Editing a minibinder against a MaoC-like protein

The target was a MaoC-like domain-containing protein from Clostridiaceae.

Target sequence: MAEKKVFHIGDRASFSKTISESDVYAFAGITGDFNGLHMNAEFARHTRYGKRIVHGNIPASFISTAMGMSLPGPGAIFVDQSTKFLKPVYYNDTITANIQLIEARTKGEFYVCTIKGECRNQHGEIVIVSVCHEMISMDEVEIVQDDDED

Starting binder sequence: MDEEDIREYLEYLRRKKREAAESGDEDAVRAILAQIRVMKEAAEVPASDPQDREVLRAIADLLFDEIKSKYPEYYDEELEEFHRRAARALQ

Backbone model:
Amino acid sequence: MAEKKVFHIGDRASFSKTISESDVYAFAGITGDFNGLHMNAEFARHTRYGKRIVHGNIPASFISTAMGMSLPGPGAIFVDQSTKFLKPVYYNDTITANIQLIEARTKGEFYVCTIKGECRNQHGEIVIVSVCHEMISMDEVEIVQDDDED
Amino acid sequence: MDEEDIREYLEYLRRKKREAAESGDEDAVRAILAQIRVMKEAAEVPASDPQDREVLRAIADLLFDEIKSKYPEYYDEELEEFHRRAARALQ
């Protein structure tokens, strides 16, 4: 009746959101990170950024959103993640996370997926790159494996 | 010159993948294969698209660091030099 989602190596997904001041304040409240660089406009005015920057993990979490909602989707669990923060993100920037499935292996009744990701701002500038490993049950999805000819 | 650096890196990566496969180290095979796939994609991005090349270079750096730290049996100084030249070719 209902069929599992089917993915292929090379499949992509994305998530996009404008990061508001209220988002930054909520994130600070959840995490306890009230660093003046993010929160104190007068402090930030005197830095090389000239104004407040958002917490790096806010846009980085958009990669997690794309993975958990779309590729491989619900039921996916982080194994690990490596992230580089390349450029600052400012209040009211619109950040788009783009991800791609680049490899998968079976481990018991699970797939372990290797997913590359990037975040870009509204000007097309790359602000984040990431490599993630995510685990998902074969009961939830099917991943079509390439023949390993390479 | 730039295409040669990427091609040589791919050739060396394929050698390391074969070594891992012969040892039955499937996790290492998958890590090396991920790098091969990223480098193949990077070779197809034209120099006129520098942002996509920058993304793929940065991803390749992360995957190289993974091989070096998690699968040191397949890391050597020659692999690092091939990676360094290929990464420079993408800049």
């Amino acid at each position: 009746m209902a069929e599992k989602k089917v993915f292929h190596i090379g499949d992509r997904a994305s998530f996009s959101k404008t990061i508001s001041e209220s988002d930054v304040y909520a994130f600070a409240g959840i995490t306890g990170d009230f660093n003046g660089l993010h929160m104190n406009a007068e402090f930030a005015r005197h830095t090389r950024y000239g104004k407040r920057i958002v917490h790096g993990n806010i846009p980085a979490s958009f990669i997690s959103t794309a993975m958990g909602m779309s590729l491989p989707g619900p039921g996916a669990i982080f194994v690990d993640q490596s992230t580089k923060f390349l450029k600052p993100v400012y209040y009211n920037d619109t950040i788009t996370a783009n991800i791609q499935l680049i490899e998968a292996r079976t481990k018991g009744e699970f797939y372990v997926c290797t997913i590359k990701g990037e975040c870009r701002n509204q000007h097309g500038e790359i602000v984040i790159v990431s490599v993630c490993h995510e685990m998902i049950s074969m009961d939830e999805v099917e991943i079509v494996q390439d023949d390993d000819e390479d | 010159m730039d295409e040669e650096d990427i091609r040589e890196y791919l050739e060396y990566l394929r050698r390391k993948k074969r070594e891992a496969a012969e040892s039955g180290d499937e996790d290492a095979v998958r890590a090396i294969l991920a790098q091969i796939r990223v480098m193949k994609e990077a070779a197809e991005v034209p120099a006129s698209d520098p942002q996509d090349r920058e993304v793929l270079r940065a991803i390749a750096d992360l995957l190289f660091d993974e091989i070096k730290s998690k699968y040191p049996e397949y890391y050597d100084e020659e692999l690092e030099e091939f990676h360094r030249r290929a990464a420079r070719a993408l800049q």

All structures and binding outcomes here were model predictions, and experiments might show something different.

The starting binder served as the template, the design to be edited and compared against. The first design changed aspartate 27 and glutamine 51 to glutamate. Asp27 had formed salt bridges with target Arg105 and Lys107, and Gln51 had hydrogen-bonded to the backbone of target Gly124. Prediction placed this design about level with the template, which was kept. Glu27 bridged only to Arg105, while Glu51 lay against target Ile126, suggesting that the lost contacts were dispensable or offset.

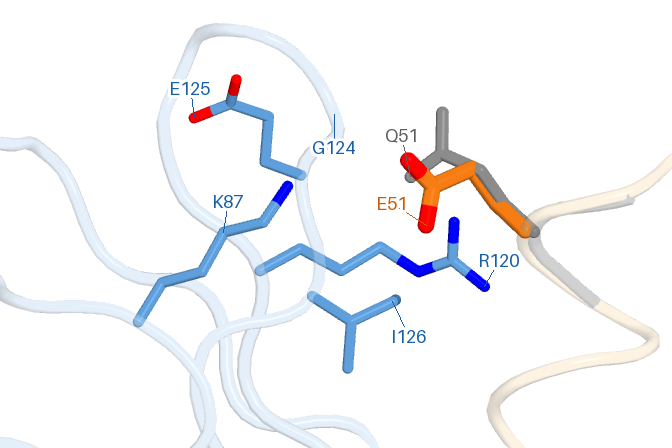
Glutamine 51 (gray) to glutamate (orange), with target residues including Gly124 and Ile126 in blue. Only one of the repeated predictions is pictured each time, with dashes for its possible hydrogen bonds; the text follows the consensus of the predictions, so the two can differ.

The next design changed lysine 17 to phenylalanine and arginine 37 to tyrosine. Lys17, in helix 1, had touched target Asp150. Arg37, in helix 2, had contacted target Ile9, hydrogen-bonded to the Ile102 backbone and paired with Glu103. Under these edits, predicted affinity went down sharply. The binder could not be placed reliably on the target, so its new contacts were unknown. Removing positive charges beside acidic residues was a plausible cause.

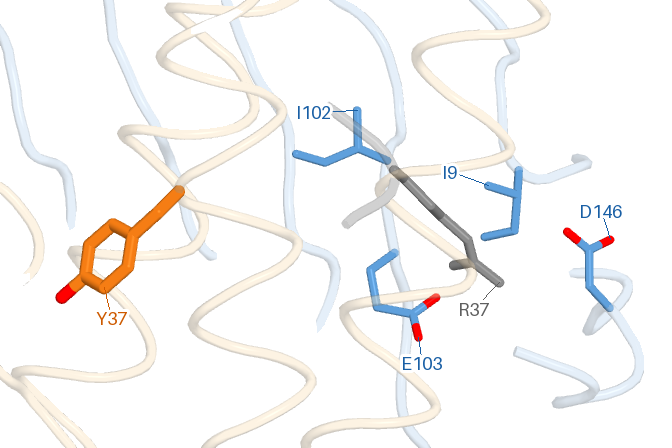
Arginine 37 to tyrosine, overlaid on the template's pose, with target Ile9, Ile102, Glu103 and Asp146.

In helix 3, isoleucine 59 was changed to tyrosine and leucine 63 to phenylalanine. Both had rested on target Val131, and Ile59 also on Lys116. Relative to the template, computed affinity was greatly lowered. Tyr59 additionally reached target Val129 and the Gly117 backbone, and Phe63 reached Ile102 and Thr114, but binder Glu41 lost its salt bridge to target Arg12. The larger rings may have disturbed how the helices sat on the target's strands.

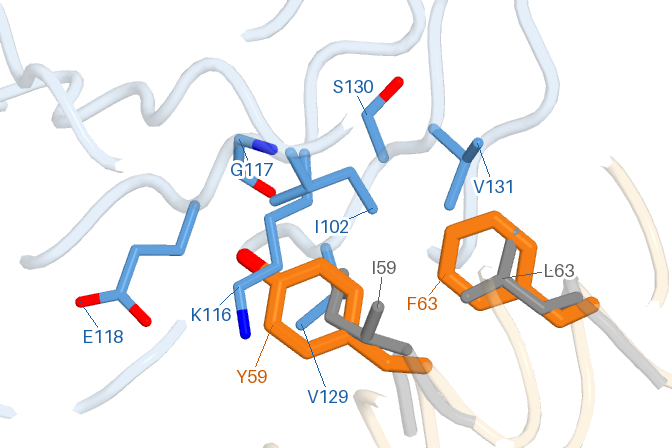
Isoleucine 59 to tyrosine and leucine 63 to phenylalanine, with target Ile102, Lys116, Gly117 and Val131.

Another design changed lysine 17 to histidine and valine 38 to tyrosine. Lys17 had met target Asp150, while Val38 had only grazed target Ile102 and Lys116. The edits markedly weakened predicted binding. His17 found no stable partner, Tyr38 leaned on Lys116, and binder Asp27 and Arg30 lost their respective bridges to target Arg105 and Glu103. The bulkier tyrosine perhaps shifted helix 2, although losing the lysine could also have mattered.

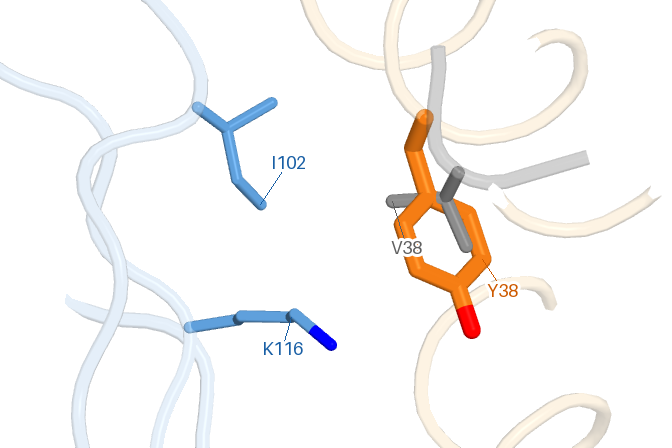
Valine 38 to tyrosine, with target Ile102 and Lys116.

Glutamine 51 was then changed to arginine and aspartate 52 to glutamate. The old residues had bonded to the target's Gly124 backbone and Arg120, respectively. With these edits in place, the binder roughly matched the template in predicted binding, and neither was adopted. Arg51 hydrogen-bonded to the target backbone at His123 and Gly124. Glu52 kept the Arg120 bridge but approached target Glu118, whose like charge may have cancelled any gain.

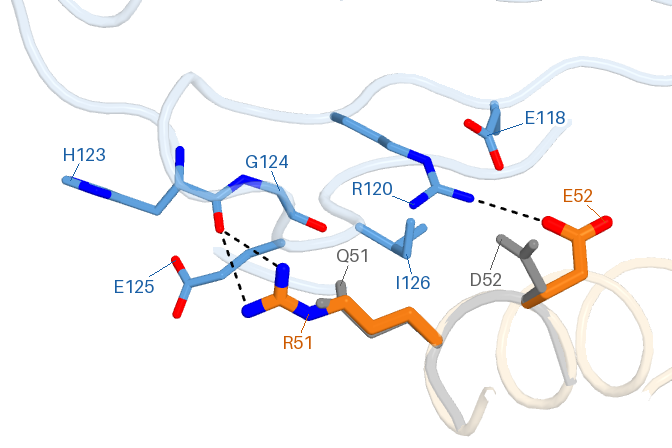
Glutamine 51 to arginine and aspartate 52 to glutamate, with target Glu118, Arg120, His123 and Gly124.

Next came isoleucine 59 to phenylalanine and leucine 62 to lysine. Ile59 had touched target Lys116 and Val131, and Leu62 had nestled among target Ser82, Lys84, Ser130 and Val131. Expected affinity for the target worsened greatly. Phe59 added contacts with target Gly117 and Val129. Lys62 hydrogen-bonded to Ser82 but left Lys84 and Ser130, and binder Leu63 came off Val131. Crowding by the ring, or a positive charge near Lys84, could have been responsible.

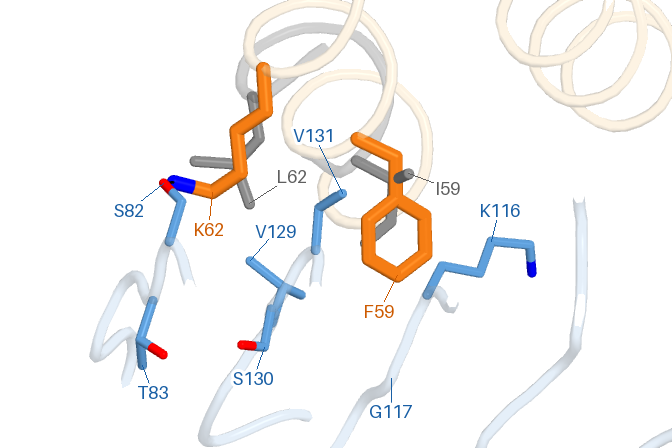
Leucine 62 to lysine and isoleucine 59 to phenylalanine, with target Ser82, Lys116, Val129 and Val131.

The following design changed arginine 30 to histidine and glutamine 51 to alanine. Arg30 had paired with target Glu103 while lying against Arg105, and Gln51 had bonded to the target's Gly124 backbone. Prediction placed it above the template, and it became the new template. His30 touched the same neighbours without the salt bridge, Ala51 made little contact, and binder Arg14 gained a bridge to target Asp150. Less positive charge beside Arg105 may have helped, but neither edit was tested alone.

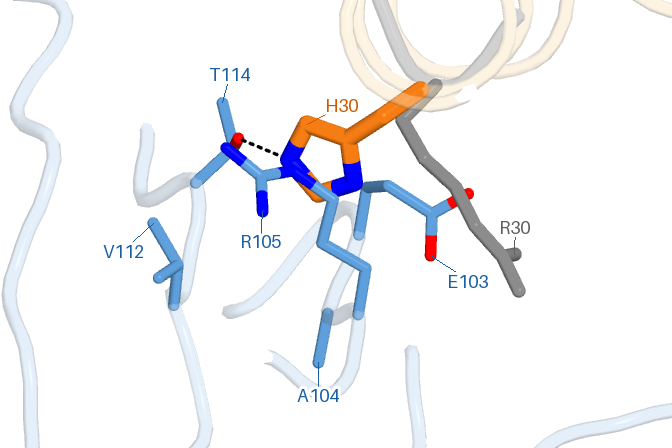
Arginine 30 to histidine, with target Glu103 and Arg105.

On this template, leucine 33 was changed to arginine and alanine 58 to glycine. Leu33 had lain against target Glu103 and Asp148, and Ala58 against target Val129. Under these edits, modelled affinity went up, and both were carried into a new template. Arg33 formed salt bridges with both acids, binder Arg37 gained one with target Asp146, and Gly58 scarcely reached Val129. Replacing a hydrophobic side chain with a complementary charge was a likely benefit, though its effect could not be separated from the glycine's.

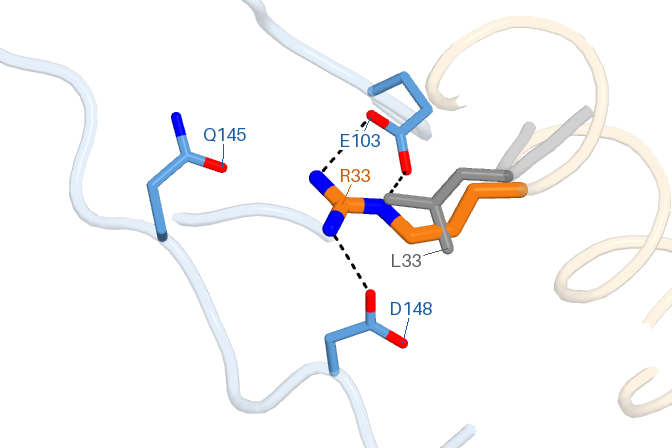
Leucine 33 to arginine, with target Glu103, Gln145 and Asp148.

Glutamate 54 was next changed to lysine and valine 55 to glutamate. Both had touched target Ile126, and Val55 also Glu118. Predicted affinity was neither clearly raised nor lowered, so the template stayed. Lys54 moved to target Leu86. Glu55 bridged to target Lys116 and Arg120 but sat close to Glu118, so attraction and repulsion may have balanced.

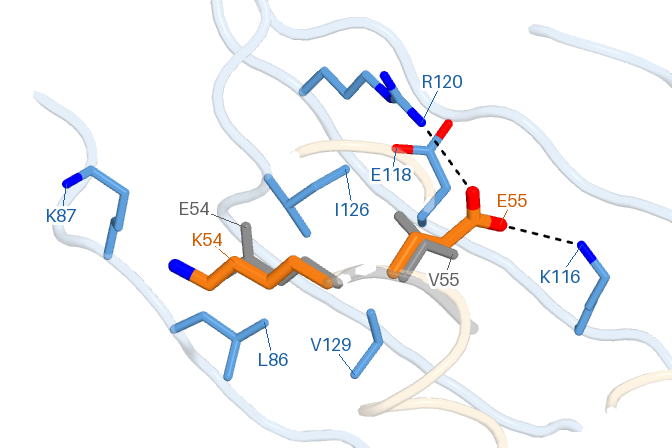
Valine 55 to glutamate and glutamate 54 to lysine, with target Leu86, Lys116, Glu118 and Arg120.

In helix 2, aspartate 27 was changed to tyrosine and alanine 34 to asparagine. Asp27 had paired with target Arg105 and Lys107, and Ala34 had touched target Glu103. The edits weakened predicted binding. Tyr27 lay against Arg105 but could form no salt bridge. Asn34 hydrogen-bonded to target Glu103 and Thr114, while binder Arg37 lost its Glu103 bridge. The new hydrogen bonds apparently did not repay the lost charge pairs.

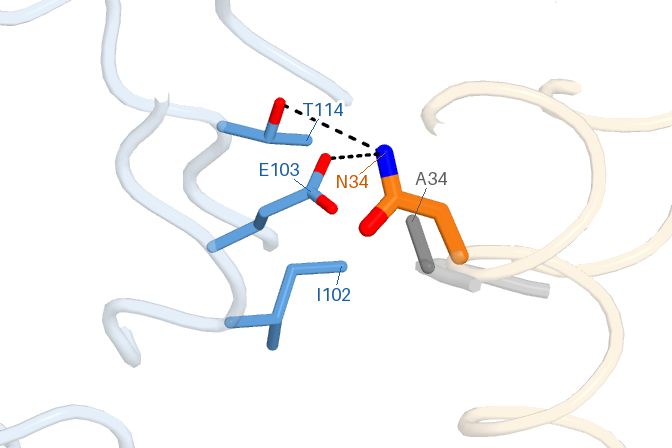
Alanine 34 to asparagine, with target Ile102, Glu103 and Thr114.

Arginine 37 and valine 55 were then each changed to isoleucine. Arg37 had bonded to the target's Ile102 backbone, Glu103 and Asp146, while Val55 had touched target Glu118 and Ile126. With these edits in place, the binder was predicted to underperform the template. Ile55 kept the valine's partners, whereas Ile37 merely rested against Ile102. This pointed to the arginine's lost polar bonds as the likelier cause.

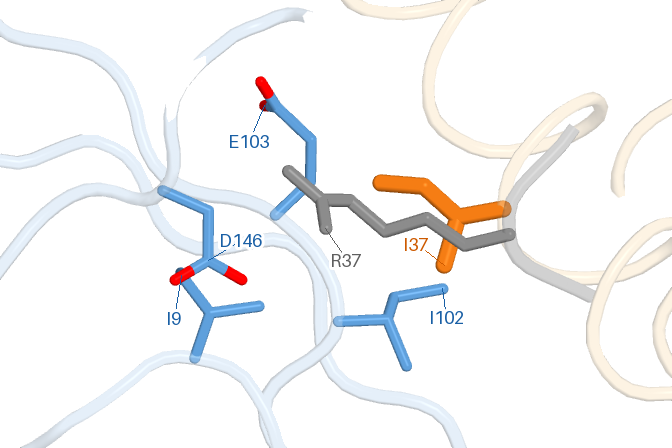
Arginine 37 to isoleucine, with target Ile102, Glu103 and Asp146.

Another design changed aspartate 27 to serine and leucine 62 to valine. Asp27 had bridged to target Arg105 and Lys107, and Leu62 had spanned target Ser82, Lys84 and Val129 through Val131. Computed affinity worsened. Ser27 only brushed Arg105, and Val62 retained just Lys84 and Val131. Valine was probably too short to fill the site, though the lost salt bridges offered another explanation.

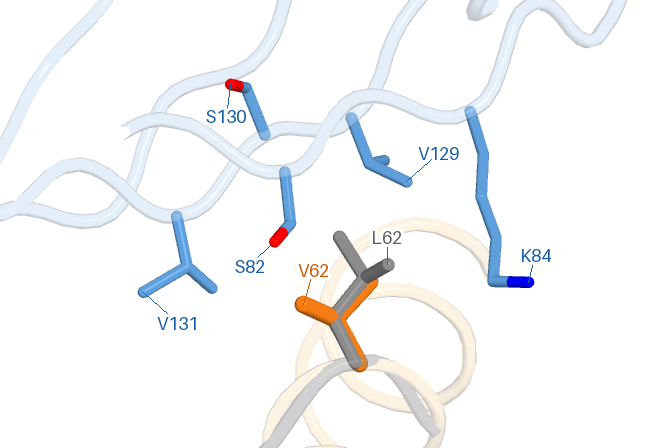
Leucine 62 to valine, with target Ser82, Lys84 and Val129 through Val131.

Leucine 10 was changed to isoleucine alongside glutamate 54 to glutamine. Leu10 had made no lasting target contact, and Glu54 had touched target Ile126. Prediction put the design about level with the template, which remained. Ile10 likewise had no stable partner and Gln54 still touched Ile126, suggesting that this contact needed no charge.

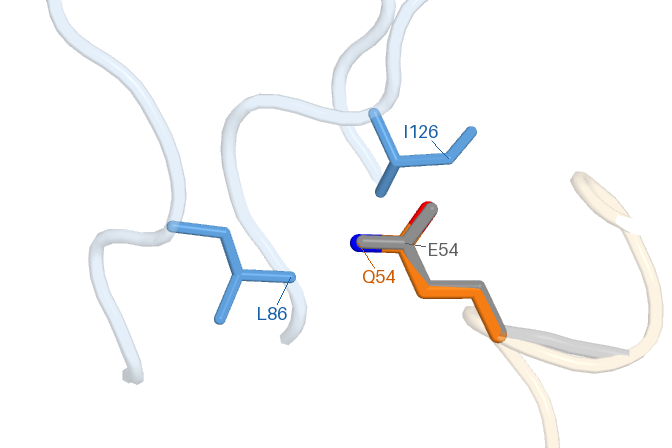
Glutamate 54 to glutamine, with target Leu86 and Ile126.

Aspartate 27 to serine was then combined with aspartate 61 to glutamate. Asp27 had paired with target Arg105 and Lys107, and Asp61 with target Lys84. Under these edits, expected affinity held roughly steady, and the template was retained. Ser27 touched Arg105 and Glu61 touched Lys84, without salt bridges. The tolerance of serine here suggested that Val62 had caused the earlier decline.

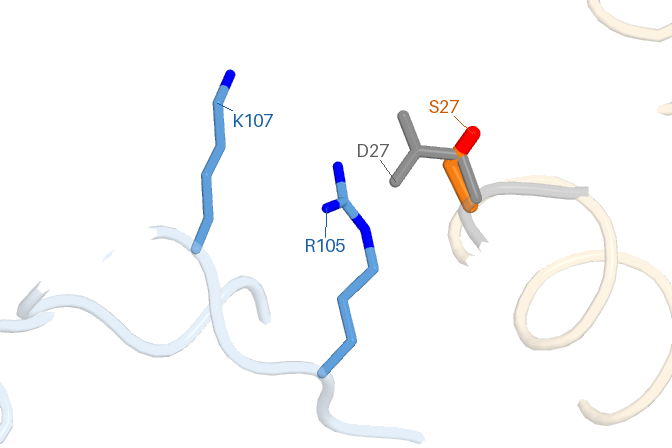
Aspartate 27 to serine, with target Arg105 and Lys107.

The next design changed lysine 40 to arginine and leucine 62 to histidine. Lys40 had skimmed target Asp150, while Leu62 had covered target Ser82, Lys84 and Val129 through Val131. Relative to the template, predicted affinity was greatly lowered. Arg40 held no consistent contact. His62 hydrogen-bonded to Ser82 but otherwise touched only Val131, which binder Leu63 no longer reached. As with lysine at 62, a polar bond seemed a poor exchange for leucine's hydrophobic fit.

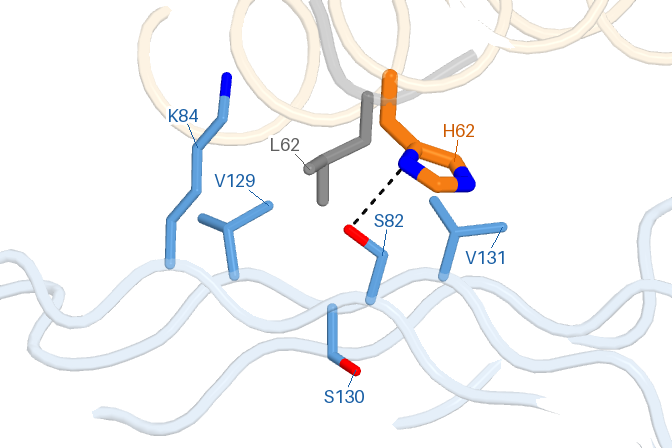
Leucine 62 to histidine, with target Ser82, Lys84 and Val131.

Arginine 33 was changed to tyrosine and lysine 70 to asparagine. Arg33 had bridged to target Glu103 and Asp148, and Lys70 to target Asp80. The edits weakened modelled binding. Tyr33 lay against target Glu103, Asp148 and Asp150, while Asn70 had no settled partner. Neutral side chains could not pair with these acids, which probably explained the decline.

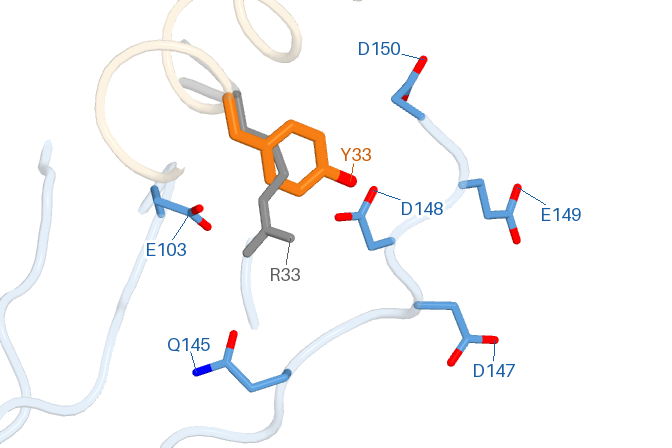
Arginine 33 to tyrosine, with target Glu103, Asp148 and Asp150.

The best design overall carried arginine 30 to histidine, leucine 33 to arginine, glutamine 51 to alanine and alanine 58 to glycine. It was predicted to bind far better than the starting binder, with a confidently modelled interface.

Final binder sequence: MDEEDIREYLEYLRRKKREAAESGDEDAVHAIRAQIRVMKEAAEVPASDPADREVLRGIADLLFDEIKSKYPEYYDEELEEFHRRAARALQ

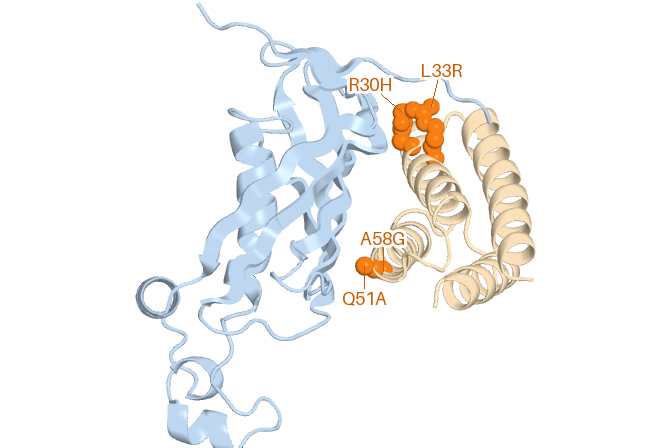
The final complex, with the target in pale blue, the binder in pale orange and the edited side chains as orange spheres.

Because edits came in pairs, preferences at single positions remained inferences. Along binder helix 2, the predictions favored arginines at 33 and 37, facing target Glu103 and the acidic loop containing Asp146 and Asp148, with histidine at 30 beside target Arg105. Designs lacking binder Lys17 or Lys70 also fared worse. Along helix 3, the predictions favored aliphatic side chains, Ile59, Leu63 and especially Leu62, over the target strands around Val131. Binder positions 27, 51, 52, 54, 55 and 61 tolerated some variation. The predictions disfavored aromatic rings at 38, 59 or 63, a polar or shorter residue at 62, asparagine at 34, and neutral replacements for the positive charges facing the target's acids.